# Side-chain swaps in a minibinder against an HPr domain

A loop serine, just ahead of a helix that begins with isoleucine and leucine, marks the binding site on the target, an HPr domain-containing protein from Bacillota. The binder is a helical miniprotein of 93 residues. Nothing here is measured at the bench: structures and binding effects alike come from computational prediction.

Target sequence: MRERKIKMTPAEVQNFVNEASKCDFDIDISYNHYIVDAKSILGVMGLDFRSILTLQYAGHNDEFERYVSRLAIA

Starting binder: SEAEKAIKKALFELATLMKLTLMALEKSDSLKEVYAIIDALAGAMETPSEKAVRQIKQDVKRLLKLRKRDPKKANAIIAERRKAFEKLLKTLQ

Predicted structure:
């Protein structure tokens, strides 16, 4: 299980969801106790973008890792 | 700036489309009907891209599939997300 801390603007949501959707494994994005499917634009677009968001997933996709690294806090 | 205004308009229209899509889901179980509503709404707007419309349609399909198996959970998600977009739209005013 991999965990990444990211920050995202609303303008980045479409591309993020698109990249998450290319993965054949489930990806969760959360802050506090809110957990949302990262492949759901309706879910991700409704998150609090001022917060640091946590990604959780158990698979690997090189393209997704490169994209997430651009959003990563650490 | 002009770039900030363009981004804000695009976010406003997209959040509006998403809110109205969720309202349509509260009134209909028909994939065809909700897709037609999405297409009509997006067609009346300037900024939503074909990619964004496709992403919304994929979500609608997933939510309707979930509603067949667990209508209480699906309806709670739909209402919660609609309310989140109502909040977002207020901040974009």
């Amino acid at each position: 299980m991999r965990e990444r801390k990211i920050k995202m603007t609303p303008a980045e949501v479409q591309n993020f969801v698109n990249e998450a959707s290319k993965c054949d494994f489930d990806i969760d994005i959360s802050y506090n106790h809110y957990i949302v499917d990262a492949k759901s634009i309706l879910g991700v677009m409704g998150l609090d973008f001022r917060s640091i968001l946590t990604l959780q997933y158990a698979g690997h996709n090189d393209e997704f890792e490169r994209y997430v690294s651009r959003l990563a806090i650490a | 700036s002009e770039a900030e205004k363009a981004i804000k308009k695009a976010l406003f229209e997209l959040a509006t489309l998403m809110k109205l899509t969720l309202m349509a889901l509260e009134k209909s179980d028909s994939l065809k009907e909700v897709y037609a509503i999405i297409d009509a709404l997006a067609g009346a707007m300037e900024t939503p891209s074909e990619k964004a419309v496709r992403q919304i349609k994929q979500d609608v399909k997933r939510l309707l599939k979930l509603r067949k198996r667990d209508p209480k959970k699906a309806n709670a998600i739909i209402a919660e997300r609609r309310k989140a977009f109502e909040k977002l739209l207020k901040t974009l005013q």

At the start, binder helices 1 and 4 face target Pro10 and the stretch from Ile41 to Gly46, while helix 3 reaches the loop holding target Ser40. Each design is built on and compared with the reference, meaning the best binder up to that point.

## Q55L

Next to the starting binder, the Q55L variant is predicted to bind the target better. In helix 3, binder Gln55 rests against target Ile41 alone, whereas leucine also reaches Val17 and Asn18. Nearby, binder Lys51 gains contact with target Gln14 and Asn18, and the backbone of binder Ala52 hydrogen-bonds to Gln14. A nonpolar side chain probably suits the surface between target Val17 and Ile41 better than an amide. This design becomes the reference.

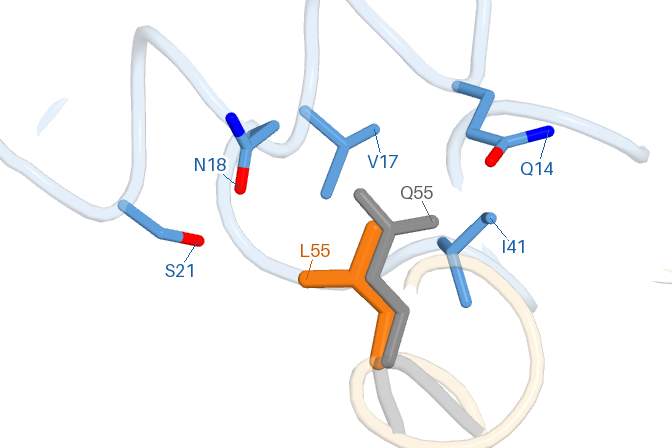
Q55L beside target Gln14, Val17, Asn18, Ser21 and Ile41, with the old side chain gray, the new one orange and target residues blue. Only one of the repeated predictions is pictured each time, with dashes for its possible hydrogen bonds; the text follows the consensus of the predictions, so the two can differ.

## L88F

Consider L88F. Relative to the reference, predicted affinity is essentially neither raised nor lowered. Binder Leu88, in helix 4, only grazes target Met45, while phenylalanine lies against both Met45 and Pro10. The backbone hydrogen bond from binder Ala52 to target Gln14 is lost, which may offset the added packing. Leu88 stays.

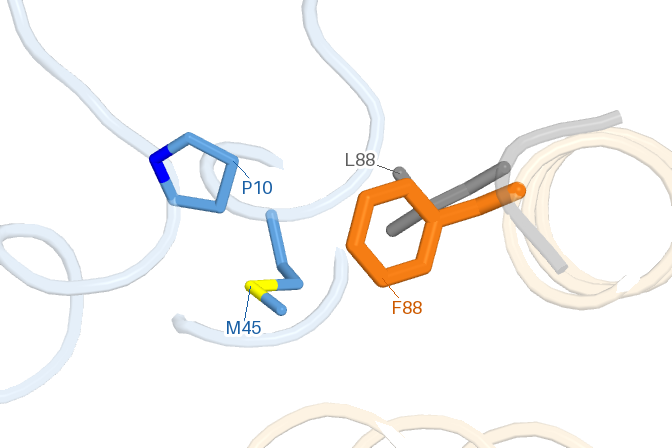
L88F with target Pro10 and Met45.

## K51Q

For K51Q, the model gives improved binding to the target. Binder Lys51, in helix 3, hydrogen-bonds to target Asn15. Glutamine bonds to target Gln14 instead and keeps the packing against Gln14 and Asn18, although binder Arg54 loses its hydrogen bond to Asn18. The gain may owe more to shedding a long, charged side chain than to the new bond. K51Q joins Q55L in the reference.

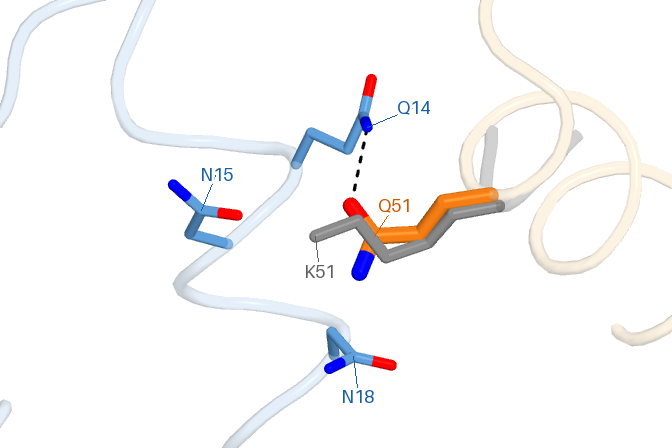
K51Q with target Gln14, Asn15 and Asn18.

## A52E and R62E

What A52E and R62E together do to predicted binding is weaken it greatly. Both lie in helix 3. Binder Glu52 meets target Gln14 just as alanine does, but Glu62 gives up arginine's packing against target Lys39 and its hydrogen bond to that backbone. Binder Gln51 trades packing for a hydrogen bond at target Asn18, and binder Leu55 loses touch with that residue. Glutamate cannot replace arginine as a hydrogen-bond donor, a plausible cause, though neither swap is tested alone. Both are dropped.

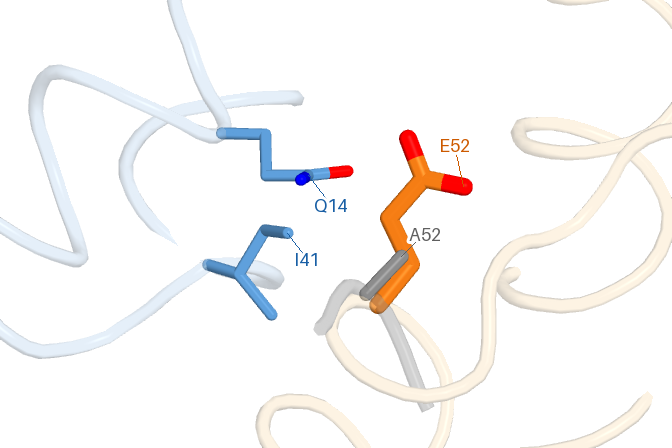
A52E with target Gln14 and Ile41.

## A84L and L88A

The complex formed with the binder bearing A84L and L88A is predicted to be about as tight as with the reference. In helix 4, binder Ala84 brushes target Gly46, and leucine adds only a faint contact with target Tyr34. Alanine at binder position 88 gives up a light touch on target Met45. These contacts are all marginal, which may be why little changes. Neither swap is kept.

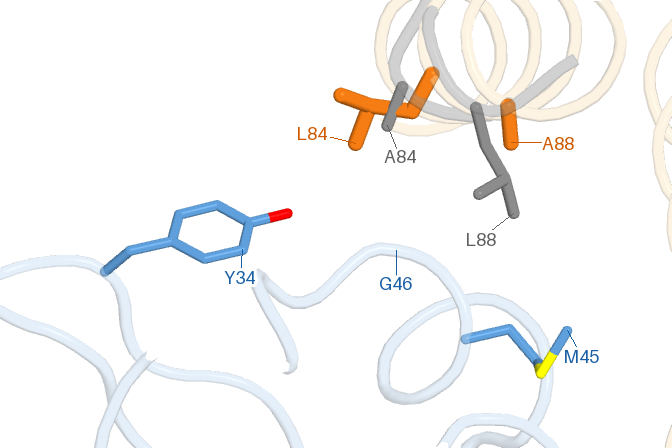
A84L and L88A with target Tyr34, Met45 and Gly46.

## M18I

Next to the reference, the M18I variant is expected to bind worse. Binder Met18 extends from helix 1 across target Ile41, Leu42 and Met45. Isoleucine no longer reaches Ile41, though binder Ile56 picks up contact with target Leu42. A long, flexible chain seems to cover this hydrophobic patch better than a shorter, branched one. Met18 stays.

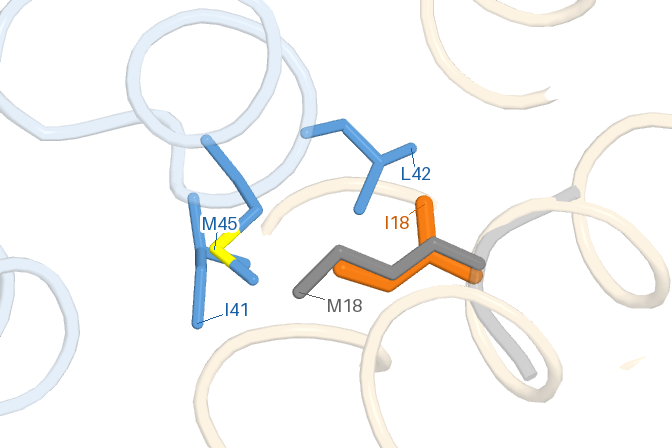
M18I with target Ile41, Leu42 and Met45.

## M18V

Consider M18V. Relative to the reference, computed affinity is sharply lowered. Valine retains methionine's contact with target Leu42 but loses both Ile41 and Met45. Shortening the side chain further probably leaves more of the patch uncovered. The reference is unchanged.

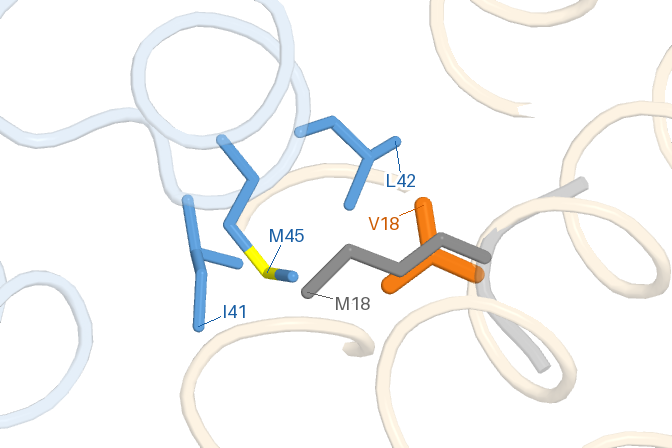
M18V with target Ile41, Leu42 and Met45.

## F85Y

The model's output for F85Y is severely impaired binding. Binder Phe85, in helix 4, sits against target Leu42 and Met45. Tyrosine keeps those contacts and adds hydrogen bonds to the backbone of target Ile41 and Leu42, so the contacts alone do not explain the loss. Burying a hydroxyl in a tight space may cost more than the bonds return. The swap is dropped.

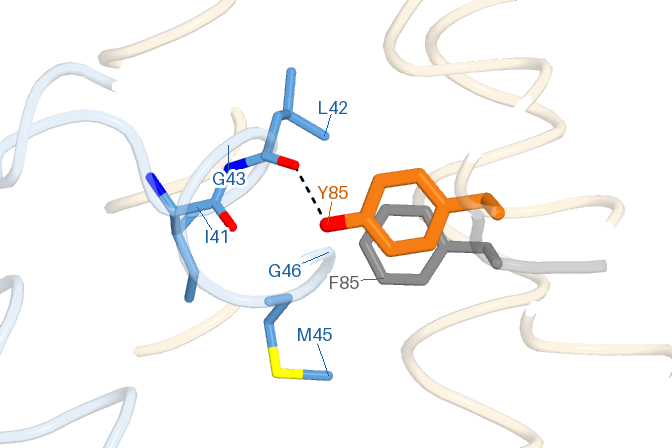
F85Y with target Ile41, Leu42, Gly43, Met45 and Gly46.

## I7E and F85V

What I7E and F85V do to modelled binding is strengthen it greatly. In helix 1, binder Ile7 has no lasting contact with the target, while glutamate lies against target Ala11. Valine at binder position 85 loses the ring's contacts with target Leu42 and Met45, and binder Leu11 and Leu88 now settle against Met45. Removing the ring may let these leucines close in, but the credit cannot be divided between the swaps. Both enter the reference, alongside Q55L and K51Q.

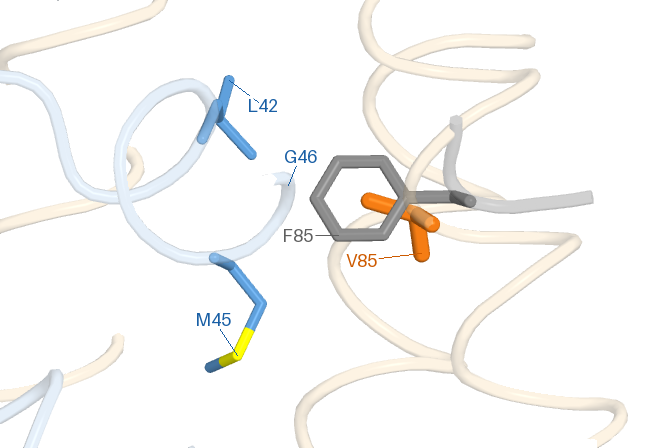
F85V with target Leu42, Met45 and Gly46.

## Q51V

With Q51V, the modelled complex is likely no tighter or looser than with the reference. Valine keeps contact with target Asn18 but loses glutamine's packing and hydrogen bond at target Gln14. That bond therefore looks dispensable, consistent with the idea that K51Q helps by removing lysine. Binder Gln51 stays.

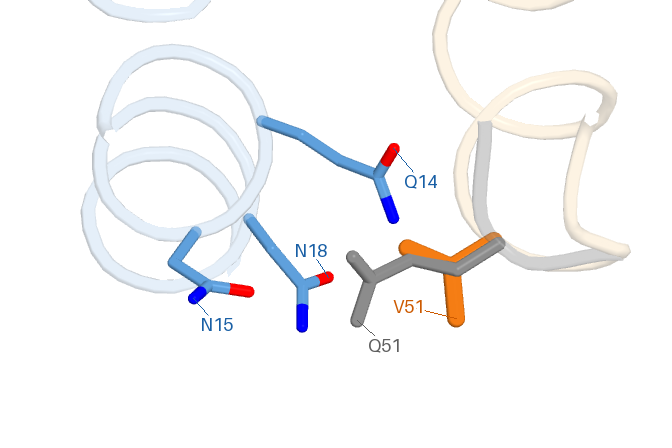
Q51V with target Gln14, Asn15 and Asn18.

## A84I

Next to the reference, the A84I variant is predicted to bind far worse. Alanine and isoleucine both rest on target Gly46, and the differences appear elsewhere. Binder Glu7 leaves target Ala11, and binder Leu11 leaves target Met45. Binder Gln51 moves its hydrogen bond from target Gln14 to Asn15, and binder Arg54 gains one to target Asn18.

A side chain branched close to the backbone may nudge the whole binder out of place. Leucine, which branches farther out, is tolerated here, although alongside L88A and in an earlier reference. Ala84 stays.

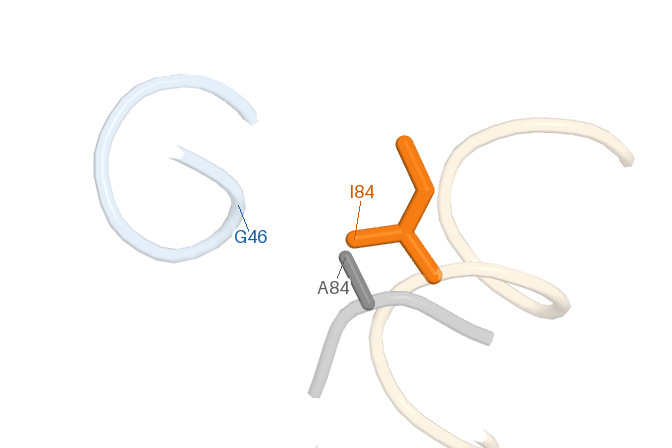
A84I with target Gly46.

## I56M and D59L

Consider I56M with D59L, both in helix 3. Relative to the reference, predicted affinity is greatly lowered. In the reference, binder Ile56 skims target Ile41, while binder Asp59 nestles against target Ser40 and Leu42 and hydrogen-bonds to Ser40 and the backbone of Ile41 and Leu42. The variant cannot be placed reliably on the target, so its contacts are unknown. Loss of the aspartate's bonds is a likely cause, though this pair alone cannot show it. Neither swap is kept.

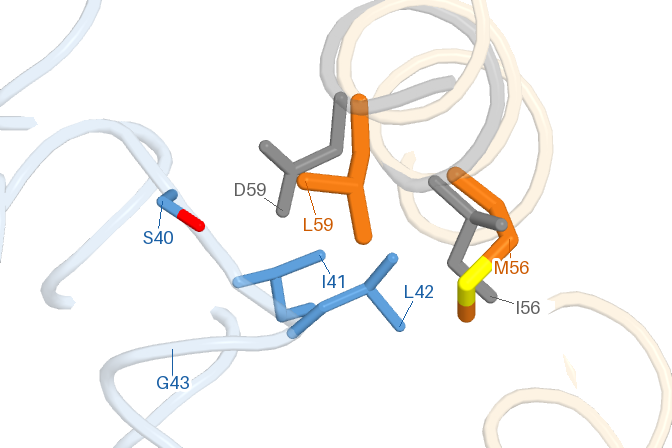
I56M and D59L laid onto the reference's pose, with target Ser40, Ile41, Leu42 and Gly43.

## D59N

For D59N, the model gives heavily impaired binding. Asparagine preserves most of aspartate's contacts but loses the hydrogen bond to the backbone of target Ile41, while binder Arg62 gains a salt bridge with target Asp37. The first turn of a helix exposes backbone NH groups and carries partial positive charge, so a carboxylate probably caps this target helix much better than a neutral amide. Asp59 stays.

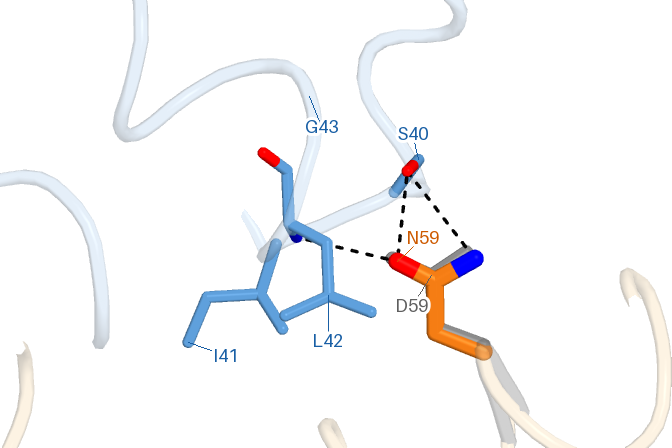
D59N with target Ser40, Ile41, Leu42 and Gly43.

## D59L

What D59L alone does to predicted binding is weaken it drastically. No trustworthy arrangement of the complex emerges, so this swap does its damage without I56M. A leucine side chain cannot accept hydrogen bonds, and presumably leaves target Ser40 and the adjoining backbone without a partner. The reference is unchanged.

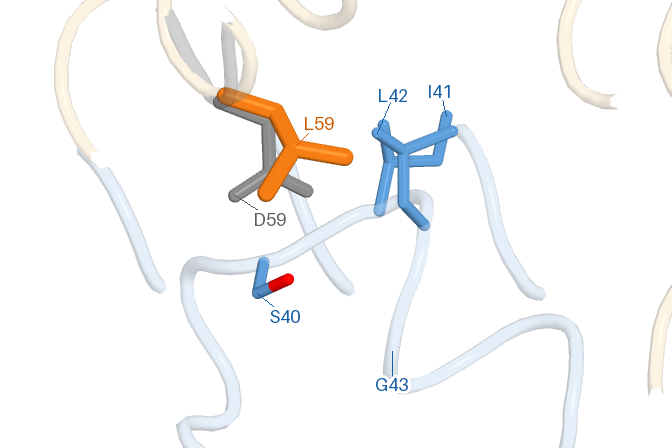
D59L laid onto the reference's pose, with target Ser40, Ile41, Leu42 and Gly43.

## L14Y

The complex with the binder bearing L14Y is expected to be much looser than with the reference. Binder Leu14, in helix 1, lies against target Met45. Tyrosine meets target Gln14 instead, and binder Arg54 gains a hydrogen bond to target Asn18. The larger, more polar ring apparently does not fit leucine's place beside the methionine. Leu14 stays.

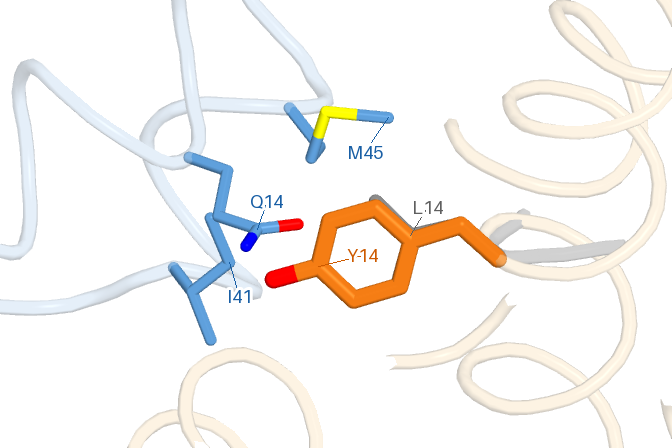
L14Y with target Gln14, Ile41 and Met45.

## L11Y and L55P

Next to the reference, the variant with L11Y and L55P is computed to bind far worse. In the reference, binder Leu11 covers target Pro10 and Met45, and binder Leu55 covers target Val17, Asn18 and Ile41. The variant's placement is too uncertain to read contacts from. Proline may disrupt helix 3 and tyrosine may crowd the interface at helix 1, but their effects cannot be separated. Both are dropped.

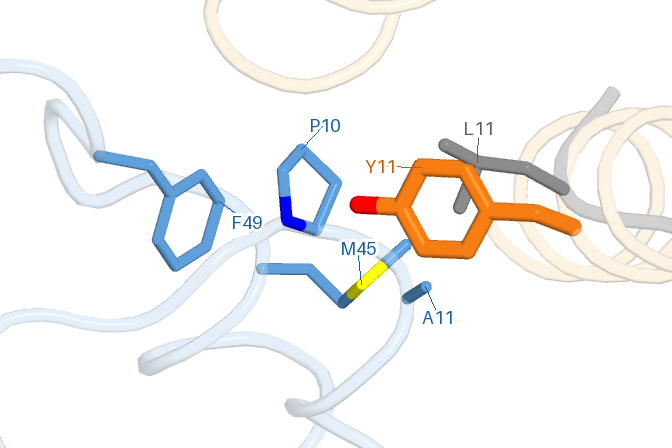
L11Y with target Pro10, Ala11, Met45 and Phe49.

## E80R

Consider E80R. Relative to the reference, expected affinity is about the same. Binder Glu80, in helix 4, makes glancing contact with target Tyr34, and arginine lies more fully against it. The contact is probably too peripheral to matter much. Glu80 stays.

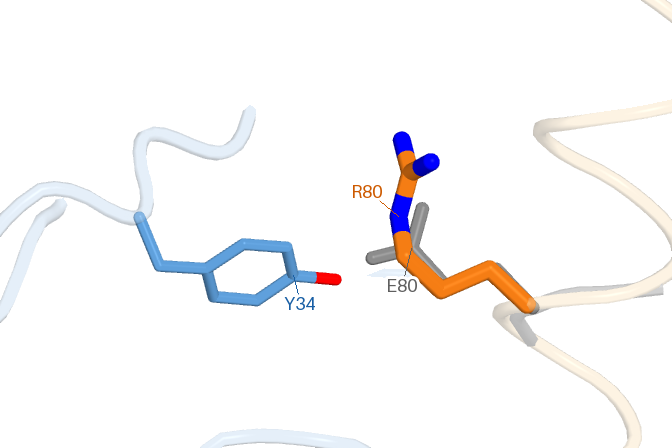
E80R with target Tyr34.

## M18V in the presence of I7E and F85V

The model's output for M18V on the current reference is impaired binding. Valine holds target Leu42 and Met45 this time, but again misses Ile41. Binder Leu11 also loses target Met45, and binder Asp59 loses its hydrogen bond to the backbone of target Ile41, while binder Ile56 gains contact with Ile41. The penalty is milder than on the earlier reference, perhaps because valine still reaches Met45. Met18 stays.

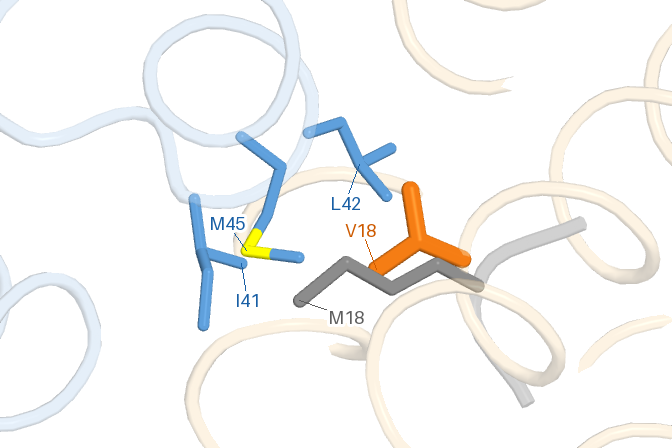
M18V on the current reference, with target Ile41, Leu42 and Met45.

## I7E, K51Q, Q55L and F85V combined

The best design overall carries I7E, K51Q, Q55L and F85V. It is predicted to bind far better than the starting binder, and its interface is modelled with confidence.

Final binder: SEAEKAEKKALFELATLMKLTLMALEKSDSLKEVYAIIDALAGAMETPSEQAVRLIKQDVKRLLKLRKRDPKKANAIIAERRKAVEKLLKTLQ

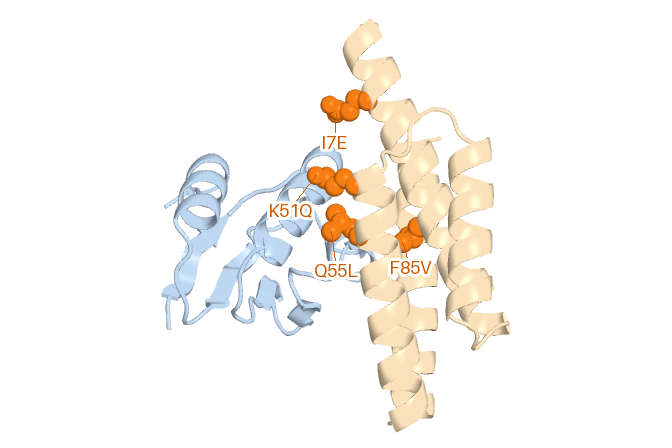
The whole final complex, with the target pale blue, the binder pale orange and the side chains changed by I7E, K51Q, Q55L and F85V as orange spheres.

## What this target wants from a binder

The predictions favor an aspartate at binder position 59, hydrogen-bonded to target Ser40 and the backbone of Ile41 and Leu42. Even asparagine is a poor substitute. Beside it, binder Arg62 bonds to the backbone of target Lys39 and seems worth keeping, though it is changed only in a pair.

Around this polar anchor, they favor aliphatic cover for target Ile41, Leu42 and Met45. The binder supplies a long methionine at 18 and leucines at 11, 14, 22 and 88, while its Leu55 spans target Ile41, Val17 and Asn18. Binder position 51 does well with neutral glutamine or valine, and alanine at 84 suits the close approach to target Gly46. Binder Glu7 and Val85 are favored as a pair.

The predictions argue against shortening binder Met18, replacing Asp59, or putting tyrosine at 14 or 85 or isoleucine at 84. They also disfavor A52E with R62E, and L11Y with L55P. Extra contact from binder Arg80 or Phe88 brings no predicted gain, which suggests that a close fit at the centre of this site matters more than added bulk at its edge.